# Fitting a Minibinder to Ribosomal Protein uL22

Our target is uL22, a protein of the bacterial large ribosomal subunit. The site is a mostly helical surface, where the nonpolar F34, F35, A38 and M39 lie among polar and charged residues, including R15, R19, K27, Q31, N41 and R42.

Here is the target sequence: MEKKALLKYTKIGPRKARRIADQIRKKTVDQALFFLGAMKNRQKAIEPIEKTLKSAVANLAVEQPNIDTEKLFVKEVLVDGGPMQKRIRPRAQGRAYSRLKRTSHITIIISD

And here is our starting binder, 83 residues long: SPGELTEEDEEEIMEALMVLGEYAVEFMNKAKRMESEEKRADLEANLAKFLAEIEIISTSNDIEEIEAAKANAKELQQKMLKQ

This is the structural model for those sequences.
Amino acid sequence: MEKKALLKYTKIGPRKARRIADQIRKKTVDQALFFLGAMKNRQKAIEPIEKTLKSAVANLAVEQPNIDTEKLFVKEVLVDGGPMQKRIRPRAQGRAYSRLKRTSHITIIISD
Amino acid sequence: SPGELTEEDEEEIMEALMVLGEYAVEFMNKAKRMESEEKRADLEANLAKFLAEIEIISTSNDIEEIEAAKANAKELQQKMLKQ
Repeated sequence: MEKKALLKYTKIGPRKARRIADQIRKKTVDQALFFLGAMKNRQKAIEPIEKTLKSAVANLAVEQPNIDTEKLFVKEVLVDGGPMQKRIRPRAQGRAYSRLKRTSHITIIISD
Repeated sequence: SPGELTEEDEEEIMEALMVLGEYAVEFMNKAKRMESEEKRADLEANLAKFLAEIEIISTSNDIEEIEAAKANAKELQQKMLKQ
């Protein structure tokens, strides 16, 4: 039993996202949620990843009522580079806004 | 230098959370493998203290509190490795 969850346009660069992916890959979902919970306190951009994982578990449990959620684990975590945040509307001065940030797309597959 | 964490401090804190988090998982798995209820309960008690130290490292803005929690976590880590 697998559930795929996709998180697009996260405000985390691909390099840092891959470090996070490495930490949670092959862990039980509970262990992964522990990591994400602790790290999001230091980096709030991690919070959407935690939320996405929690939602995937909840959805799988609804779809498969007999599944043992304590045995669910993070089977795969794929990180792709996303677009930079380049769609910046000019402020009143037109040219004062130039801050660019890299984004990532993160695919999480959980399995029993 | 109380009260304000530098970018270097935040990076060191994140690295510590990653390392200690890996040990936390290892000890959770070790507890599941223990056949003795008494030994498992002992390990889980130390693991609970270890997780509490990780929580301090995760949430505190006081570098002295964080460094004390790191030291406490390392002591618990060494104890649990021997269990």

The binder meets the site with its first two helices. We compare each candidate with the parent sequence, the best design up to that point, and mutations always refer to the binder. Every structure and every change in binding here is a computed prediction, unconfirmed by experiment.

## 1. A24R/N61Q

We begin with A24, on the first helix, resting against target F34, and N61, in a loop, grazing target R42. Together, these mutations are expected to help, and this becomes the parent sequence.

R24 keeps the F34 contact and adds a salt bridge to target D30, while Q61 stays peripheral. The pose also shifts, bringing binder L17 against target A38 and M39. The gain could come from the bridge, the new seating or both.

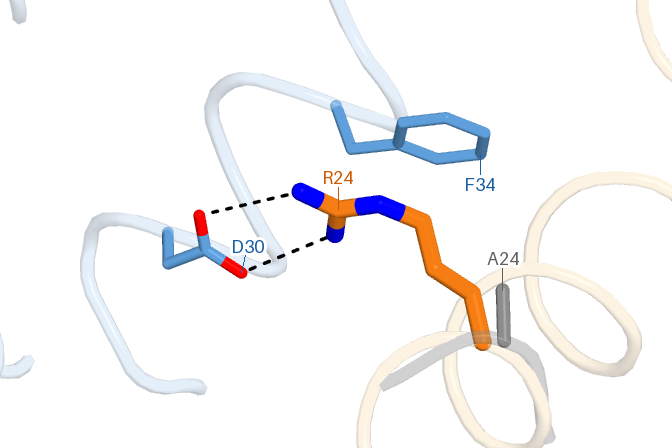
A24R near target D30 and F34, with the old binder laid onto the new pose, the old side chain gray, the new one orange and target residues blue. Only one of the repeated predictions is pictured each time, with dashes for its possible hydrogen bonds; only those that persist from model to model count as bonds in the text.

## 2. L17Y/Q61D

L17, on the first helix, now lies against target A38 and M39, and Q61 only brushes R42. This pair is predicted to destabilize the complex, so we keep the parent sequence.

D61 remains marginal. The tyrosine reaches farther, to target F34 and F35, but binder I57 and S58 lose hydrogen bonds to the target. The ring may be propping the second helix away.

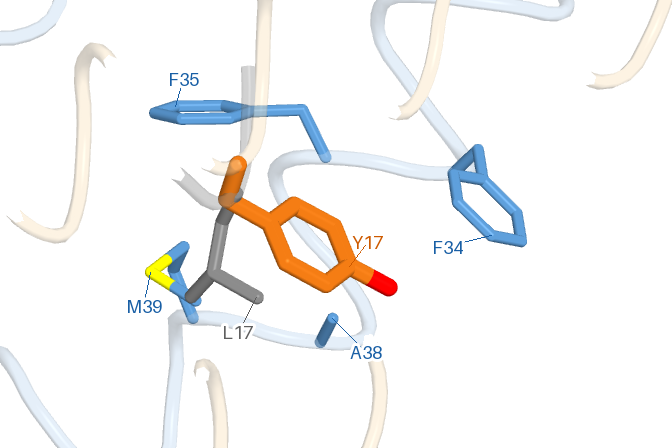
L17Y among target F34, F35, A38 and M39.

## 3. M18E/L51V

M18, on the first helix, touches target Q23, K27 and F35; L51, on the second, touches F34. We expect these mutations to hurt, and leave them behind.

E18 forms a salt bridge with target R19, and V51 still reaches F34. However, binder M14 loses F35 and L17 loses A38. A new charge pair apparently fails to repay the lost nonpolar packing.

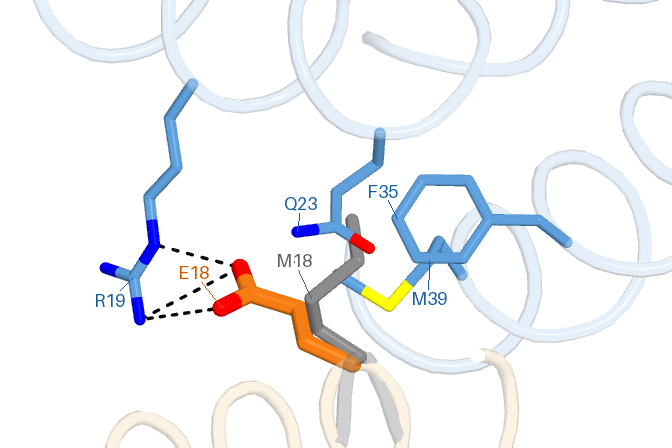
M18E with target R19, Q23, F35 and M39, the old binder overlaid on the new pose.

## 4. I13P/E55Q

I13 leans on target R42 from the first helix, while E55, on the second, skims N41. The prediction is a strongly destabilized complex, and the parent sequence stands.

Both replacements keep those contacts, so contacts don't explain it. Proline lacks the backbone hydrogen that a helix needs, which makes it the likelier culprit.

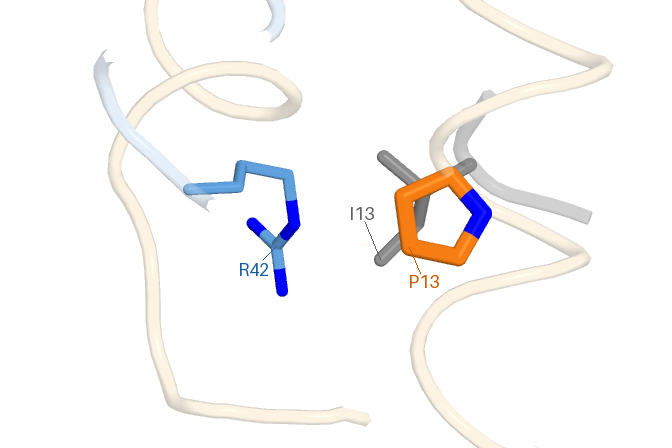
I13P beside target R42.

## 5. V25I/Q61N

V25, on the first helix, makes glancing contact with target D30 and Q31, as Q61 does with R42. Here predicted stability is essentially unchanged, and we carry neither mutation forward.

I25 settles against Q31, as does binder M18, while N61 stays on the fringe. A little more packing at this polar edge seems to buy little.

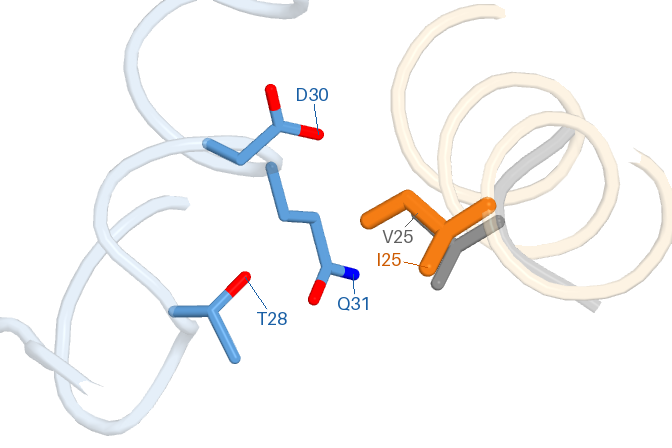
V25I near target T28, D30 and Q31.

## 6. L17F/R24K

L17 contacts target A38 and M39, and R24 bridges to D30 while touching F34. This combination is expected to hurt badly, and we discard it.

F17 has the same partners as leucine, but binder S58 loses its packing against A38. K24 keeps F34 and loses the bridge. A rigid ring may crowd the area around A38, though we cannot separate the mutations.

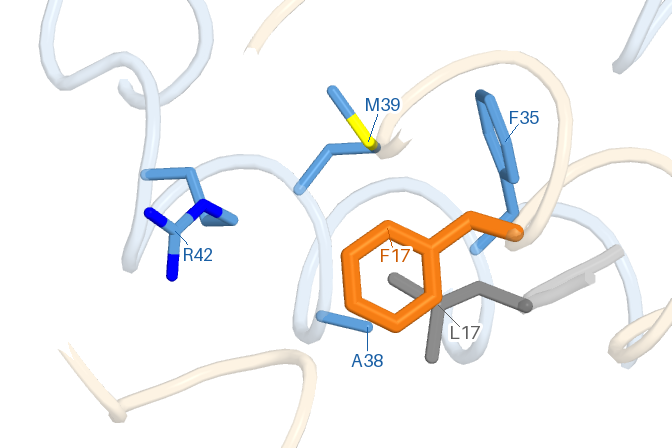
L17F with target F35, A38, M39 and R42.

## 7. L5K/L17M

L5, in the opening loop, scarcely reaches target R42, and L17 sits against A38 and M39. The complex is predicted to be destabilized, so the parent sequence remains.

K5 finds no lasting partner. M17 spreads onto target F34 and F35, while binder T59 loses N41. As with tyrosine, longer reach at position 17 may disturb the second helix.

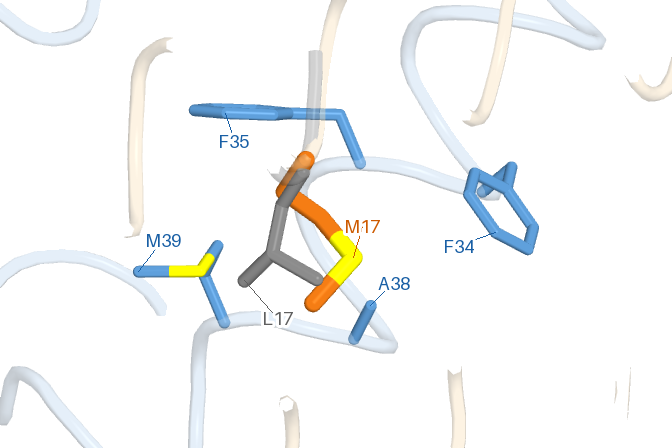
L17M among target F34, F35, A38 and M39.

## 8. M14F/G21M

Both positions are on the first helix: M14 lies against target Q23, F35 and M39, and G21 just grazes F34. The pair is expected neither to help nor to hurt, and we stay with the parent sequence.

The pose moves. F14 meets target K16, M39, Q43 and I46, and M21 covers F34 and F35. Salt bridges form to target K16 and R19, but the D30 bridge goes, as does binder L17's contact with A38. It looks like an even trade.

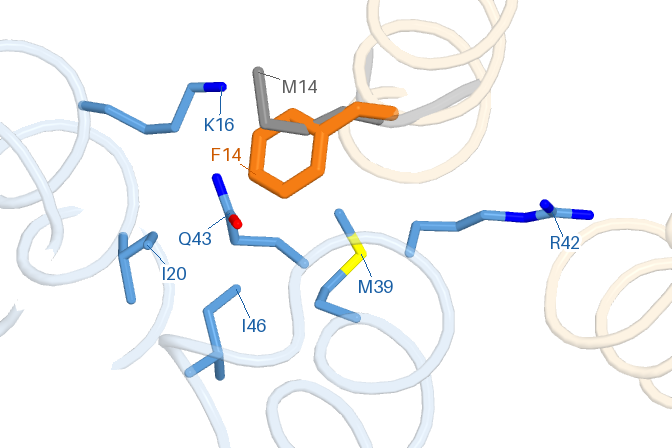
M14F with target K16, I20, M39, R42, Q43 and I46, the old binder overlaid on the new pose.

## 9. I54M/S58P

On the second helix, I54 touches target F34. S58 nestles against A38, hydrogen bonding to its backbone and to N41. These mutations are predicted to destabilize the complex and are dropped.

M54 retains F34. P58 still touches A38 and gains a backbone hydrogen bond to R42, but serine's bonds vanish, and binder I57 and T59 lose their holds. Proline has no hydroxyl and may distort the helix end.

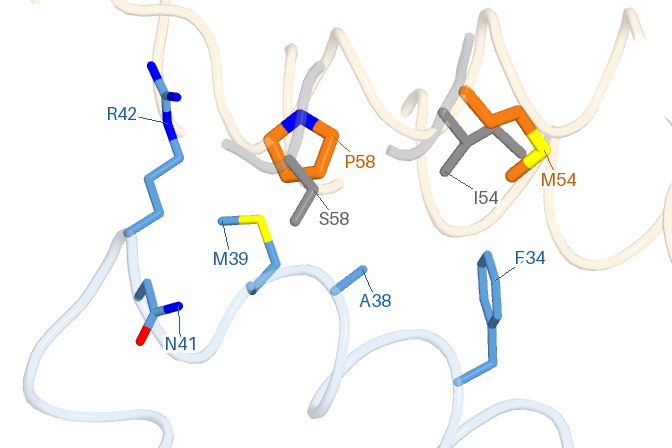
S58P and I54M with target F34, A38, M39, N41 and R42.

## 10. E11Y/E22M

These first-helix glutamates both form salt bridges, E11 with target R19 and E22 with K27. Replacing them is predicted to stabilize the complex, giving us a new parent sequence.

Y11 lies against R19, and M22 against K27 and Q31. Arginine and lysine have long hydrocarbon stems, and covering them may be worth more than solvent-exposed charge pairs. Either mutation, or both, could be responsible.

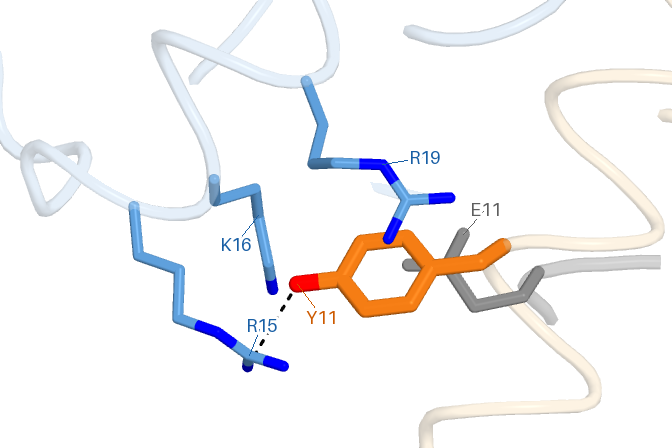
E11Y near target R15, K16 and R19.

## 11. L17E/S60N

L17 rests on target A38 and M39, while S60, just past the second helix, makes a backbone hydrogen bond to R42. This candidate is expected to hurt severely, and we set it aside.

No reliable pose emerges, so we cannot read new contacts. Forcing a charge against a nonpolar patch is a plausible cause, although S60N may contribute.

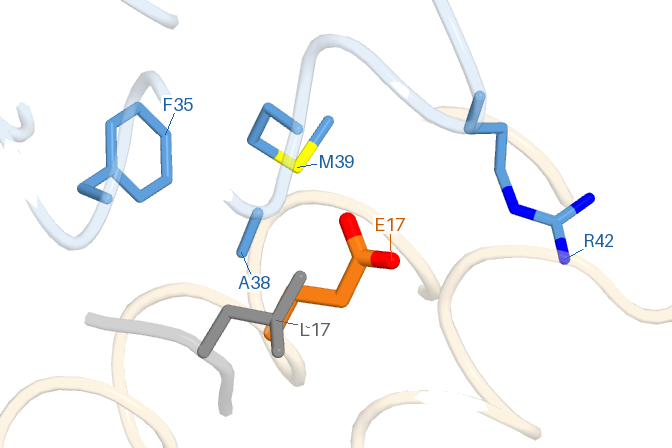
L17E with target F35, A38, M39 and R42.

## 12. E10I/S58N

E10, on the first helix, forms a salt bridge with target R42, and S58 hydrogen bonds to A38 and N41. We see a large predicted destabilization and keep the parent sequence.

I10 touches target Q43 instead. N58 stays against A38 and bonds to R42 through the backbone, but loses serine's bonds. Binder M14 and L17 also shed contacts. Disturbing both sides of R42 may unseat the binder.

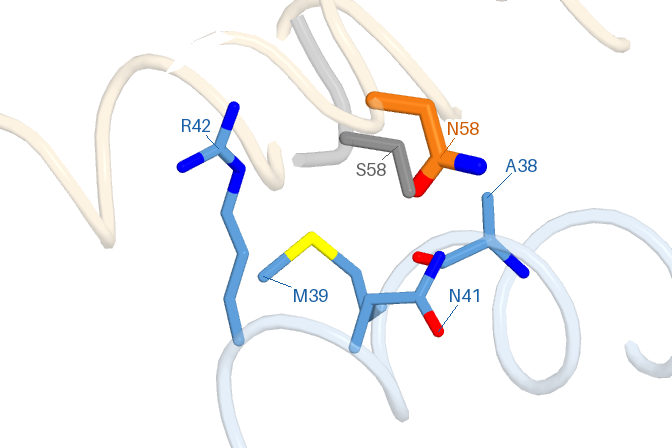
S58N with target A38, M39, N41 and R42.

## 13. I13M/I54L

I13 lies along target R42, and I54 against F34. The swaps are expected to hurt a great deal, and neither is kept.

M13 adds target M39, and L54 still touches F34. Yet binder E10 loses its R42 bridge, M14 loses R19, and L17 loses A38. Isoleucine's branched shape may help position its neighbors at one or both sites.

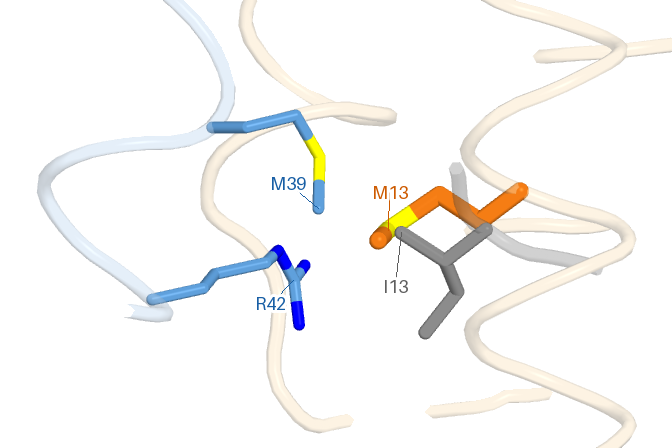
I13M beside target M39 and R42.

## 14. E15H/S58W

E15, on the first helix, only brushes target Q23, while S58 bonds to A38 and N41. The pair is predicted to destabilize the complex sharply, leaving the parent sequence in place.

H15 stays peripheral. W58 reaches target F34 and makes a backbone bond to R42, but serine's bonds disappear, along with binder E7's bridge to R15 and L17's contact with A38. Tryptophan is probably too bulky here.

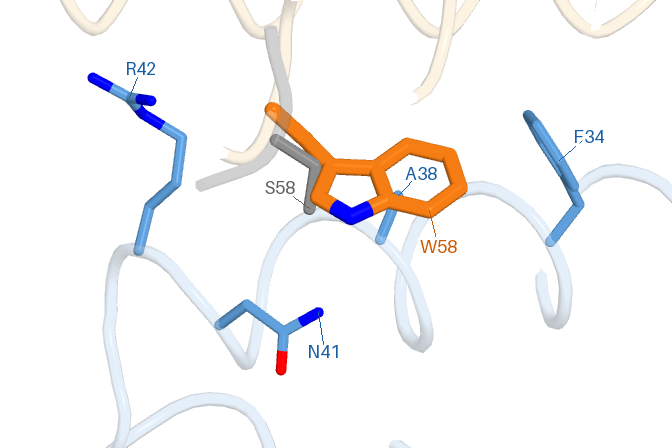
S58W with target F34, A38, N41 and R42.

## 15. E15K/R24A

E15 skims target Q23, and R24 touches F34 and bridges to D30. These mutations are expected to help, and we adopt them as the parent sequence.

K15 remains marginal, and A24 keeps F34 without the bridge. Binder V25 closes onto D30 and Q31, and M18 onto Q31, although S58 loses its bond to the A38 backbone. Alanine may allow a closer approach, but E15K could also contribute. The D30 bridge appears dispensable, so it may not explain our first candidate.

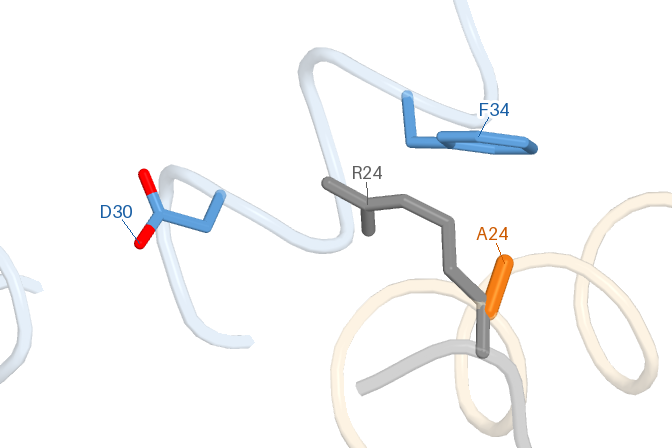
R24A near target D30 and F34.

## 16. E7D/G21F

On the first helix, E7 bridges to target R15, and G21 hardly touches F34. The predicted effect is to destabilize the complex, so we pass on both.

The shorter D7 loses the bridge and merely grazes R19. F21 covers target F34, F35 and A38, but binder A24 and L51 lose F34, and L17 loses A38. The ring seems to displace existing packing.

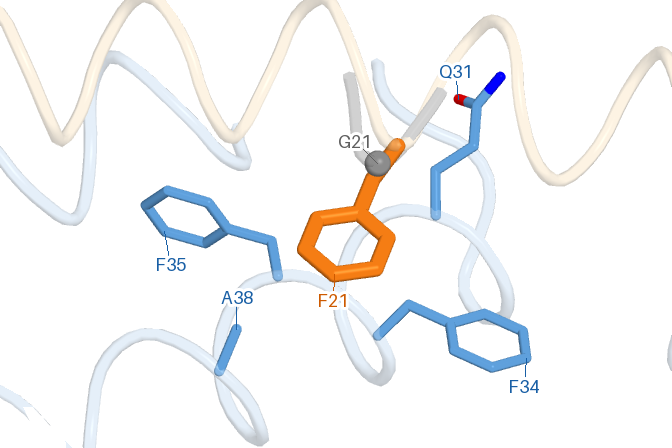
G21F with target Q31, F34, F35 and A38.

## 17. M14Q/K15H

M14 now spans target R19, I20, Q23, F35 and M39, while K15 brushes Q23. This pair is expected to hurt, and the parent sequence is retained.

H15 stays at the edge. Q14 keeps Q23, F35 and M39 but loses R19 and I20. A polar amide probably suits this largely nonpolar surface less well than methionine.

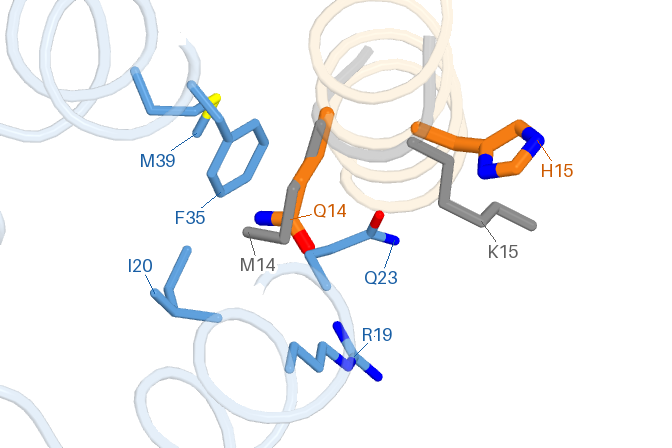
M14Q and K15H with target R19, I20, Q23, F35 and M39.

## What this target wants

The best design is candidate 15, which differs from the start by E11Y/E15K/E22M/N61Q. Its modelled interface is confident, and its complex is predicted to be far more stable than the starting one.

Here is its sequence: SPGELTEEDEYEIMKALMVLGMYAVEFMNKAKRMESEEKRADLEANLAKFLAEIEIISTSQDIEEIEAAKANAKELQQKMLKQ

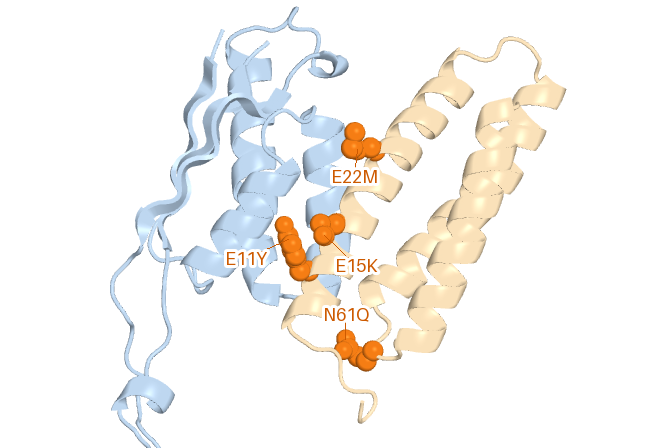
The final complex, with the target pale blue, the binder pale orange and side chains that differ from the start as orange spheres.

Because mutations came in pairs, single-position lessons remain inferences. The predictions favor a snug nonpolar center: binder M14, L17 and M18 over target F35, A38 and M39, with A24, M28, L51 and I54 around F34. Every candidate replacing L17 fares worse, and added bulk at G21 brings no predicted gain.

Around target N41 and R42, they favor a small hydrogen-bonding serine at binder position 58, backbone bonds from I57 and S60, a branched I13 and an acidic E10. At the rim, binder E7 and E8 pair with target R15, and K32 and R33 with target E70, while Y11 and M22 cover target R19 and K27 without a charge.

They disfavor prolines in the contacting helices, polar or charged side chains in the center, and large rings near target A38. Above all, the predictions favor side chains that fit without costing their neighbors their contacts.